# Side-chain choices in a minibinder for a beta-lactamase

The target is a protein from Arcobacteraceae annotated as a beta-lactamase, possibly a single domain of it. Its binding site is mostly helical, with a loop and many lysines among hydrophobic side chains.

Target sequence: MKKTIISLLIFSNLVNSTSFDILEEKYKLAKKYSSKKSKNYDIKKAYNILVDNVNKNHAKSQLLIGRFFLIGAAVEKDYEKALYYFKEASKQKEYNANCYIAYMYASGKGVFPNFGRANVFAKSEYARGNKVCKKVWKDYNLGKYPKDKGWNIGDYNKPVK

Starting 64-residue minibinder: RTPEELGDMLREVLRALGKSEEEVEAEARRFEEMIREVEADPDFVEESDLAWFEQRLGLLPEEQ

Co-folded model of the target and the binder:
């Protein structure tokens, strides 16, 4: 009984590790199909792989499919879905997604403009030198808003409830 | 890892998820075929090769 329980736990861990490795390999295929420099460029194939991967909660695929919806690659542009997948990726510590969330709040794509919220999402990756966050930070002057006494926006880094 | 090895890893996962052998084989062969197609093109894809997404948004510069 004790050996059987340990064997099941070991087997479950092996299946989970192999599943993650497969999702990573599918993500690499999707990247190849997404590159306009590639002879294999096929944005529809990329999208189909990404749909499968996001249904299995693959964080890098959630970030990439969010970029698809943001610009309308392979699918019609859909800001609601873009924001959804960026938030899901961010919840899984894919923090590059926060730069796109910041962009959406700063530009008002899919949401009402909110520069203070954009600041909160961009701040850490801006400090780390992420190019998208740096561009959004500069274009929208995000550094002004947390210190602007005329602008008071709650603490967006706290967990919801 | 070879296409066949990756295909066998996928077969193992799909069987553990309770997929039929017909589904397992169809998905694994499609996966292997995609890997072989991509491997026939030796060009490596870097994240900078996906910059056209951000360029379309005006978030990264176009190449001059």
């Amino acid at each position: 009984m004790k050996k059987t329980i340990i064997s099941l736990l070991i087997f479950s861990n092996l299946v989970n590790s192999t599943s993650f490795d497969i999702l990573e390999e599918k993500y690499k295929l999707a990247k190849k199909y997404s590159s306009k420099k590639s002879k294999n460029y096929d944005i529809k194939k990329a999208y189909n792989i990404l749909v499968d991967n996001v249904n299995k909660n693959h964080a890098k695929s959630q970030l990439l499919i969010g970029r698809f919806f943001l610009i309308g690659a392979a699918v019609e542009k859909d800001y609601e879905k873009a924001l959804y997948y960026f938030k899901e990726a961010s919840k899984q510590k894919e923090y590059n997604a926060n730069c796109y969330i910041a962009y959406m709040y700063a530009s008002g794509k899919g949401v009402f403009p909110n520069f203070g919220r954009a600041n909160v999402f961009a701040k850490s990756e801006y400090a780390r030198g992420n190019k998208v966050c740096k561009k959004v930070w500069k274009d929208y002057n995000l550094g002004k808003y947390p210190k602007d006494k005329g602008w008071n926006i709650g603490d967006y880094n706290k967990p919801v409830k | 890892r070879t296409p066949e090895e990756l295909g066998d890893m996928l077969r193992e996962v799909l069987r553990a998820l309770g997929k039929s052998e017909e589904e397992v084989e169809a998905e694994a062969r499609r996966f292997e075929e995609m890997i072989r197609e991509v491997e026939a093109d030796p060009d490596f894809v870097e994240e900078s090769d996906l910059a056209w997404f951000e360029q379309r948004l005006g978030l990264l510069p176009e190449e001059q």

All structures and binding outcomes here are computed predictions, not measurements. Each variant mutates the binder and is compared with the running best, initially the starting design.

## 1. Position 41

Q: Binder loop residue Asp41 forms a salt bridge with target Lys32 and hydrogen bonds with Lys32, Ser38 and Lys39. Does proline in its place strengthen or weaken the predicted complex?

A: Weakens it. Proline only grazes target Asn40. It probably suffers from lacking a polar side chain, and it may also distort the loop.

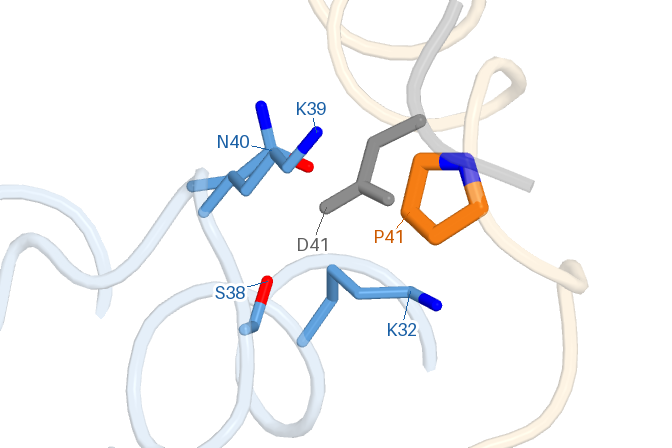
Proline (orange) in place of Asp41 (gray), with target Lys32, Ser38, Lys39 and Asn40 in blue. In every panel, a dashed line is a polar contact in that particular model; only those that persist from model to model count as bonds in the text.

## 2. Positions 6 and 47

Q: Leu6, in the first helix, rests against target Glu25, while Glu47, in the third, pairs with target Lys31 and Arg67. Tighter or looser predicted binding with tyrosine in place of Leu6 and tryptophan in place of Glu47?

A: Much looser. No reliable bound arrangement emerges. Lost salt bridges are a plausible cause, but this variant cannot separate the mutations.

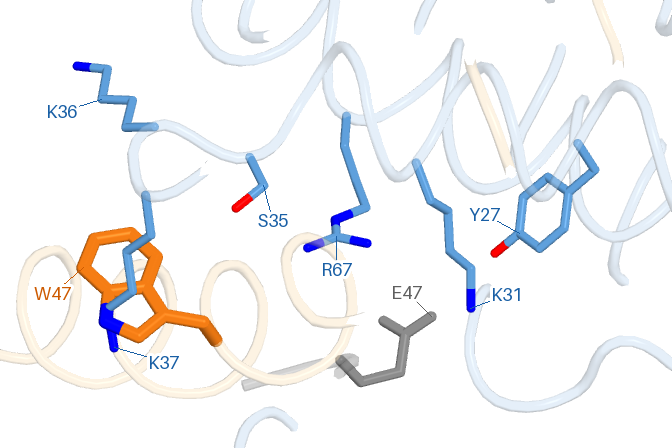
Tryptophan in place of Glu47, overlaid on the earlier pose near target Lys31 and Arg67.

## 3. Positions 1 and 49

Q: Terminal Arg1 brushes target Asp21, and third-helix Asp49 pairs with target Lys37. Is predicted binding gained or reduced with lysine in place of Arg1 and proline in place of Asp49?

A: Greatly reduced. The binder cannot be placed with confidence. Proline disturbing the helix seems likelier than harm from the conservative lysine, though neither is tested alone.

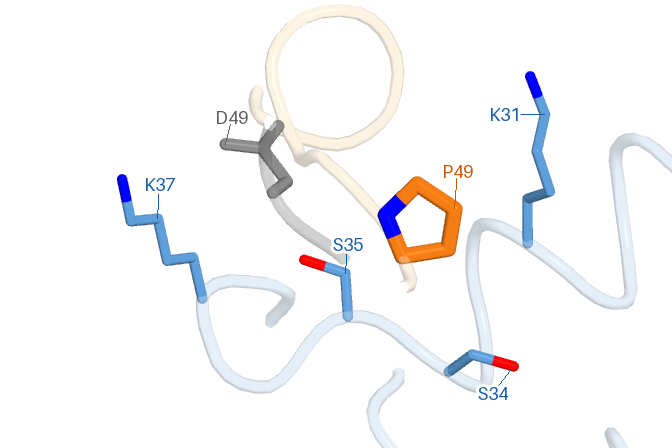
Proline in place of Asp49, overlaid on the earlier pose near target Ser35 and Lys37.

## 4. Position 47

Q: Glu47 forms salt bridges with target Lys31 and Arg67. Is tryptophan in its place, alone, a predicted gain-of-affinity substitution?

A: No, it sharply reduces predicted affinity, leaving no dependable pose. This mutation could therefore account for variant 2 by itself. A bulky, uncharged ring probably suits this positive patch poorly.

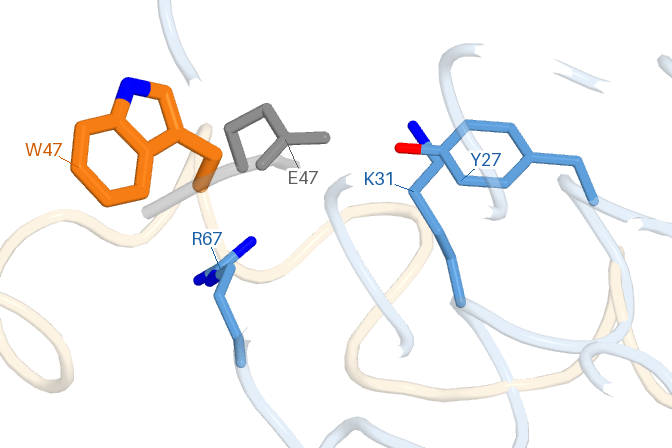
Tryptophan in place of Glu47, overlaid on the earlier pose near target Tyr27, Lys31 and Arg67.

## 5. Positions 49 and 53

Q: In the third helix, Asp49 pairs with target Lys37, and Phe53 nestles against target Arg67, Phe68, Ile71 and Ala73. Do tryptophan in place of Asp49 and leucine in place of Phe53 strengthen or weaken the modelled complex?

A: They weaken it greatly. The new contacts are too uncertain to describe. Added bulk at 49, lost aromatic packing at 53, or both could be responsible.

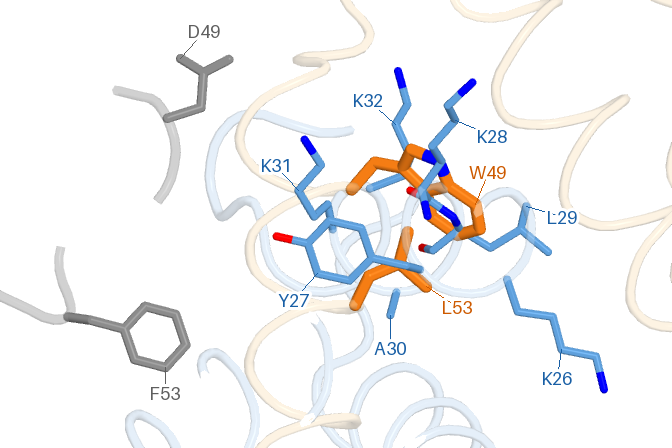
Tryptophan in place of Asp49 and leucine in place of Phe53, overlaid on the earlier pose with target Lys26 through Lys32.

## 6. Position 52

Q: Third-helix Trp52 hydrogen-bonds to the backbone of target Ser34 and lies against Lys36, Ile43 and Ile71. Tighter or looser predicted binding with asparagine in its place?

A: Much looser. Asparagine merely skims target Ser35, Lys36 and Lys37. It appears too small to supply both the ring's packing and its hydrogen bond.

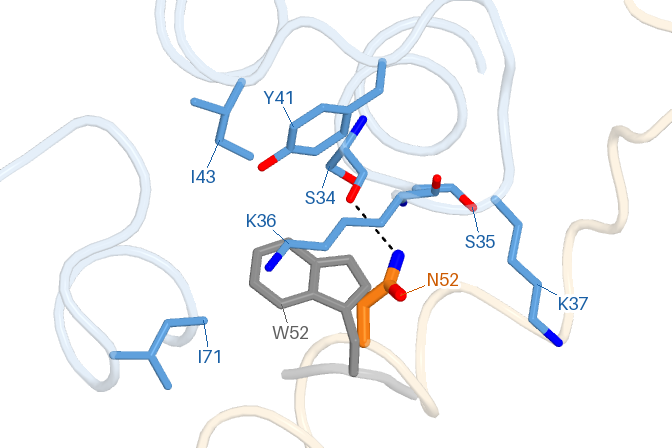
Asparagine in place of Trp52, with target Ser34, Lys36, Ile43 and Ile71.

## 7. Position 54

Q: Third-helix Glu54 forms a salt bridge with target Arg67 and hydrogen-bonds to and leans on Tyr100. Is predicted binding gained or reduced with aspartate in its place?

A: Gained, and Asp54 joins the running best. It keeps the same partners, while binder Phe53 picks up target Ser34. The shorter acid may lose less freedom on binding, but the contacts offer no clear explanation.

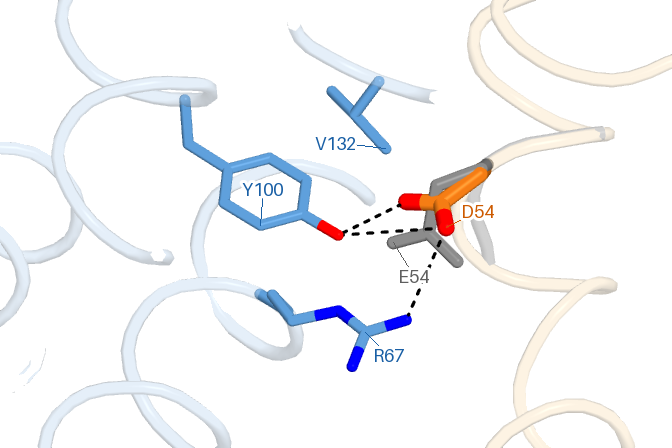
Aspartate in place of Glu54, with target Arg67, Tyr100 and Val132.

## 8. Positions 17 and 46

Q: Neither first-helix Leu17 nor loop residue Glu46 contacts the target consistently. Is glutamate in place of Leu17, with aspartate in place of Glu46, a predicted gain-of-affinity change?

A: Yes, predicted affinity improves, and both mutations carry forward. Glu17 forms a salt bridge with target Lys56, while Asp46 grazes target Lys31. The new charge pair may help, although neither mutation is isolated.

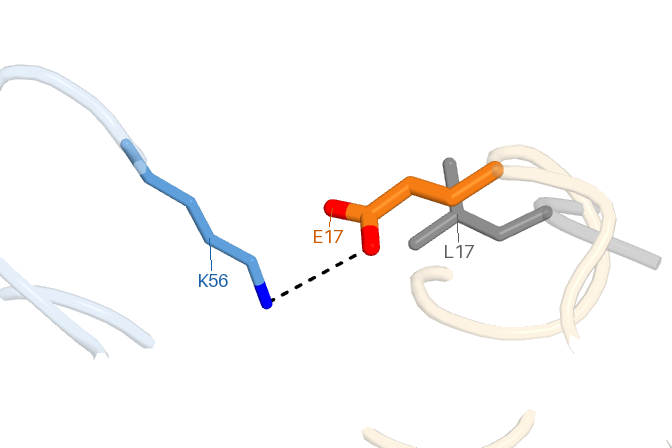
Glutamate in place of Leu17, with target Lys56.

## 9. Position 44

Q: Loop residue Phe44 makes only glancing contact with target Lys32. Does proline in its place strengthen or weaken the predicted complex?

A: Strengthens it, so Pro44 is kept. It has no lasting target contact to explain the gain, but may stiffen the loop in a favorable shape.

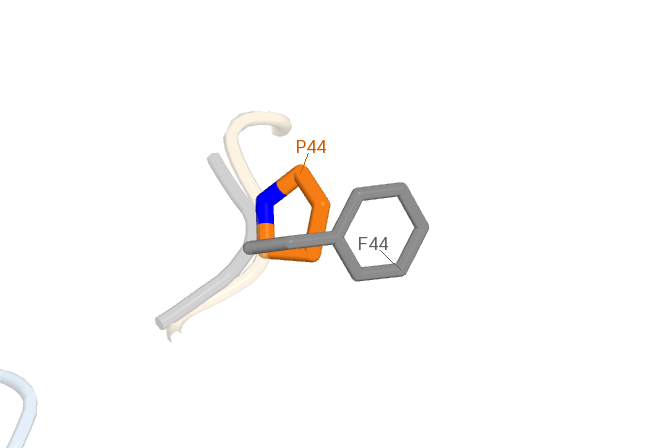
Proline in place of Phe44, with no target residue near enough to show.

## 10. Position 31

Q: Second-helix Phe31 lies across target Ile22, Glu25, Lys26 and Leu29. Tighter or looser predicted binding with glutamate in its place?

A: Much looser. Glutamate forms a salt bridge with target Lys26 but abandons the other partners, and binder Glu17 loses target Lys56. A charge pair apparently cannot replace this hydrophobic packing.

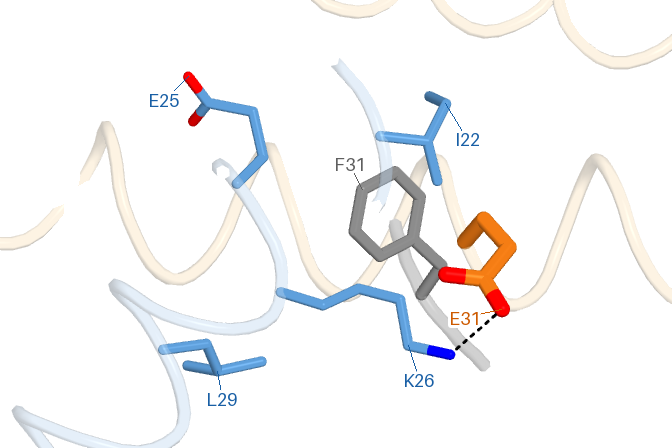
Glutamate in place of Phe31, with target Ile22, Glu25, Lys26 and Leu29.

## 11. Position 47

Q: In the running best, Glu47 pairs with target Lys31. Is predicted binding gained or reduced with aspartate in its place?

A: Neither; it is essentially unchanged, and Glu47 stays. Aspartate keeps that salt bridge, although binder Asp49 loses its own with target Lys37. Taken with variant 4, this suggests that either acid fits where a large ring does not.

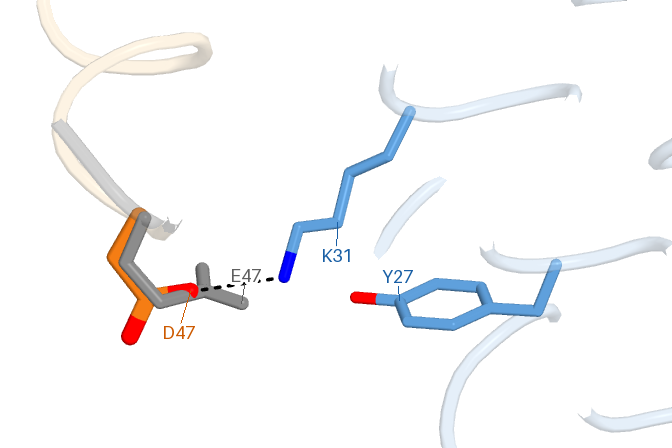
Aspartate in place of Glu47, with target Tyr27 and Lys31.

## 12. Position 51

Q: Third-helix Ala51 has no regular target partner. Is aspartate in its place a predicted gain-of-affinity substitution?

A: No, predicted affinity is about the same, so Ala51 remains. Aspartate scarcely reaches target Lys131, probably too loosely to help, and binder Asp49 again loses target Lys37.

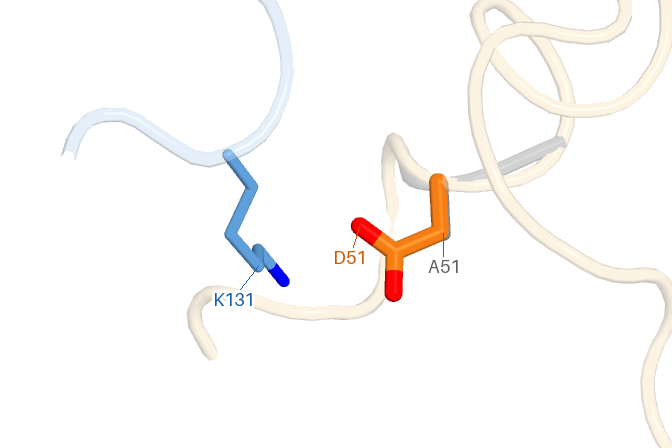
Aspartate in place of Ala51, with target Lys131.

## 13. Position 56

Q: Third-helix Arg56 rests on target Ile71, close to the like charge of target Lys36. Does aspartate in its place strengthen or weaken the modelled complex?

A: Does neither, and Arg56 stays. Aspartate removes the charge conflict but hardly reaches Ile71, so the effects may cancel.

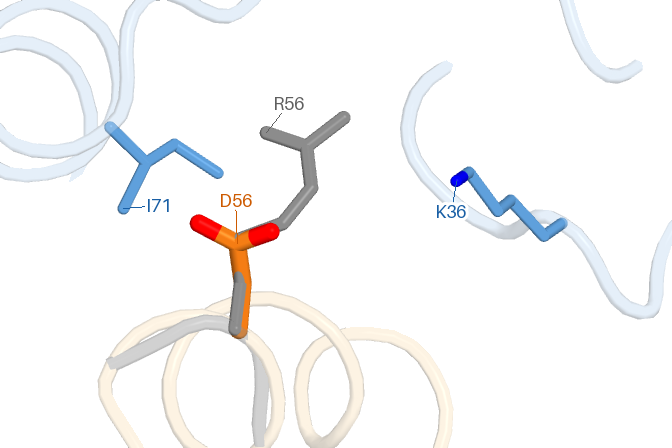
Aspartate in place of Arg56, with target Lys36 and Ile71.

## 14. Positions 41 and 56

Q: Asp41 engages target Lys32, Ser38 and Lys39, while Arg56 sits by target Ile71 and Lys36. Tighter or looser predicted binding with glutamate in place of Asp41 and histidine in place of Arg56?

A: Neither, really, and the pair is not kept. Glu41 gives up the Lys32 salt bridge but hydrogen-bonds to target Ser38 and Asn40. His56 retains Ile71 without the charge conflict. Each may be tolerated, or their effects may offset.

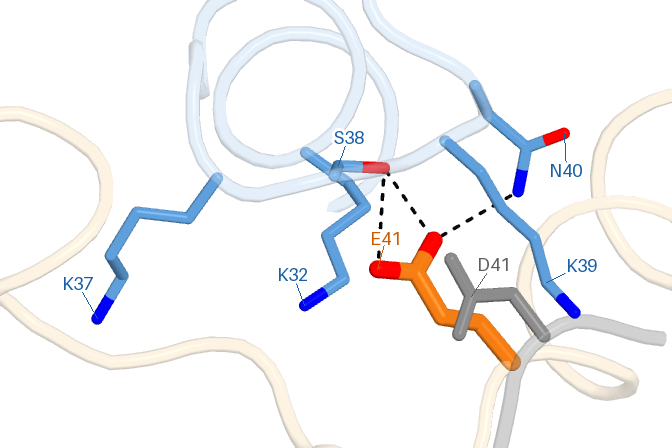
Glutamate in place of Asp41, with target Lys32, Ser38, Lys39 and Asn40.

## 15. Position 41

Q: Asp41 still links to target Lys32, Ser38 and Lys39, in a binder loop that now contains Pro44. Is predicted binding gained or reduced with proline in place of Asp41?

A: Greatly reduced. Proline holds no target contact, and binder Glu47 and Asp49 lose their salt bridges, suggesting that the disturbance spreads into the third helix.

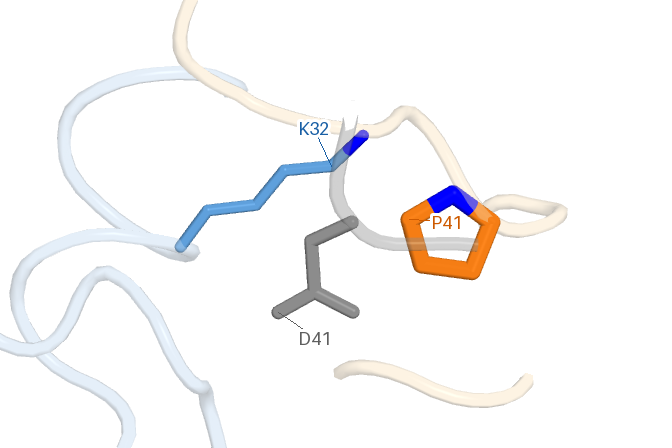
Proline in place of Asp41 near target Lys32, with the earlier binder overlaid on the new pose.

## 16. Positions 9 and 47

Q: First-helix Met9 touches target Thr18 and Ile22, and Glu47 pairs with target Lys31. Is leucine in place of Met9, with aspartate in place of Glu47, a predicted gain-of-affinity change?

A: No, predicted affinity is essentially unchanged, and neither is kept. Leu9 retains only Thr18, while Asp47 preserves the salt bridge. Since Asp47 alone is neutral, leucine also seems tolerated.

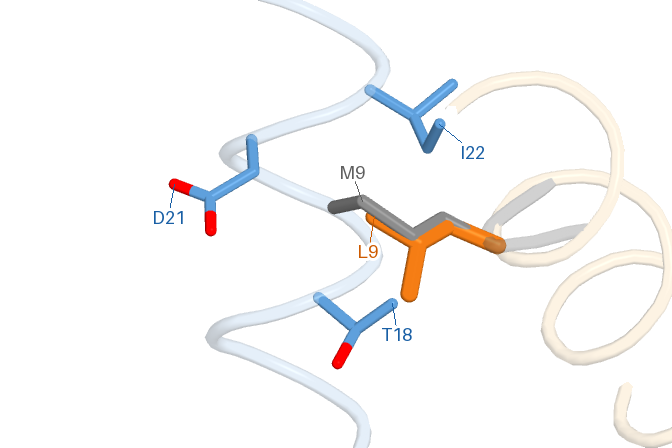
Leucine in place of Met9, with target Thr18, Asp21 and Ile22.

## What the predictions favor

The overall best is variant 9, carrying Glu17, Pro44, Asp46 and Asp54. Its complex is modelled with confidence, and its predicted binding is far better than the starting design's.

Final sequence: RTPEELGDMLREVLRAEGKSEEEVEAEARRFEEMIREVEADPDPVDESDLAWFDQRLGLLPEEQ

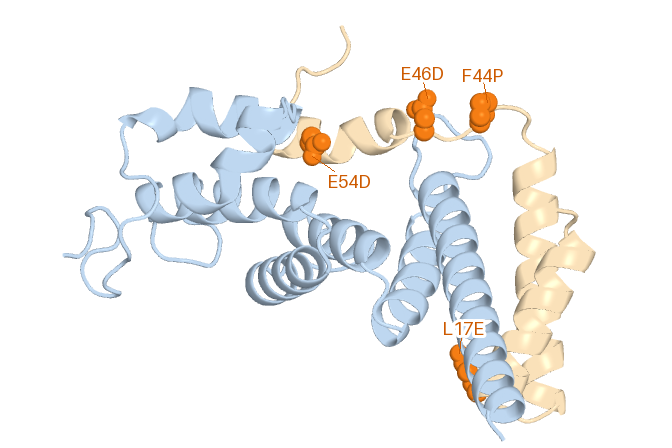
The final complex, with the target pale blue, the binder pale orange and side chains that differ from the start as orange spheres.

The predictions favor aromatic packing surrounded by acids that meet the target's positive charges. Binder Phe31 against target Ile22 and Leu29, and binder Trp52 against target Lys36 and Ile71, are the best-supported anchors. Phe53 probably contributes too, though it is never mutated alone.

Among the binder's acids, aspartate is preferred at 54, either acid serves at 47, and 41 appears to need a side chain that hydrogen-bonds to the target loop. Glu17 and Asp46 are favored together, and proline suits position 44. Extra negative charge is not enough in itself, as acids at 51 and 56 bring no predicted gain.

The predictions argue against proline at 41, tryptophan at 47, and smaller polar replacements for the rings at 31 and 52. Proline and tryptophan at 49 are also suspect, although each appears only alongside another mutation.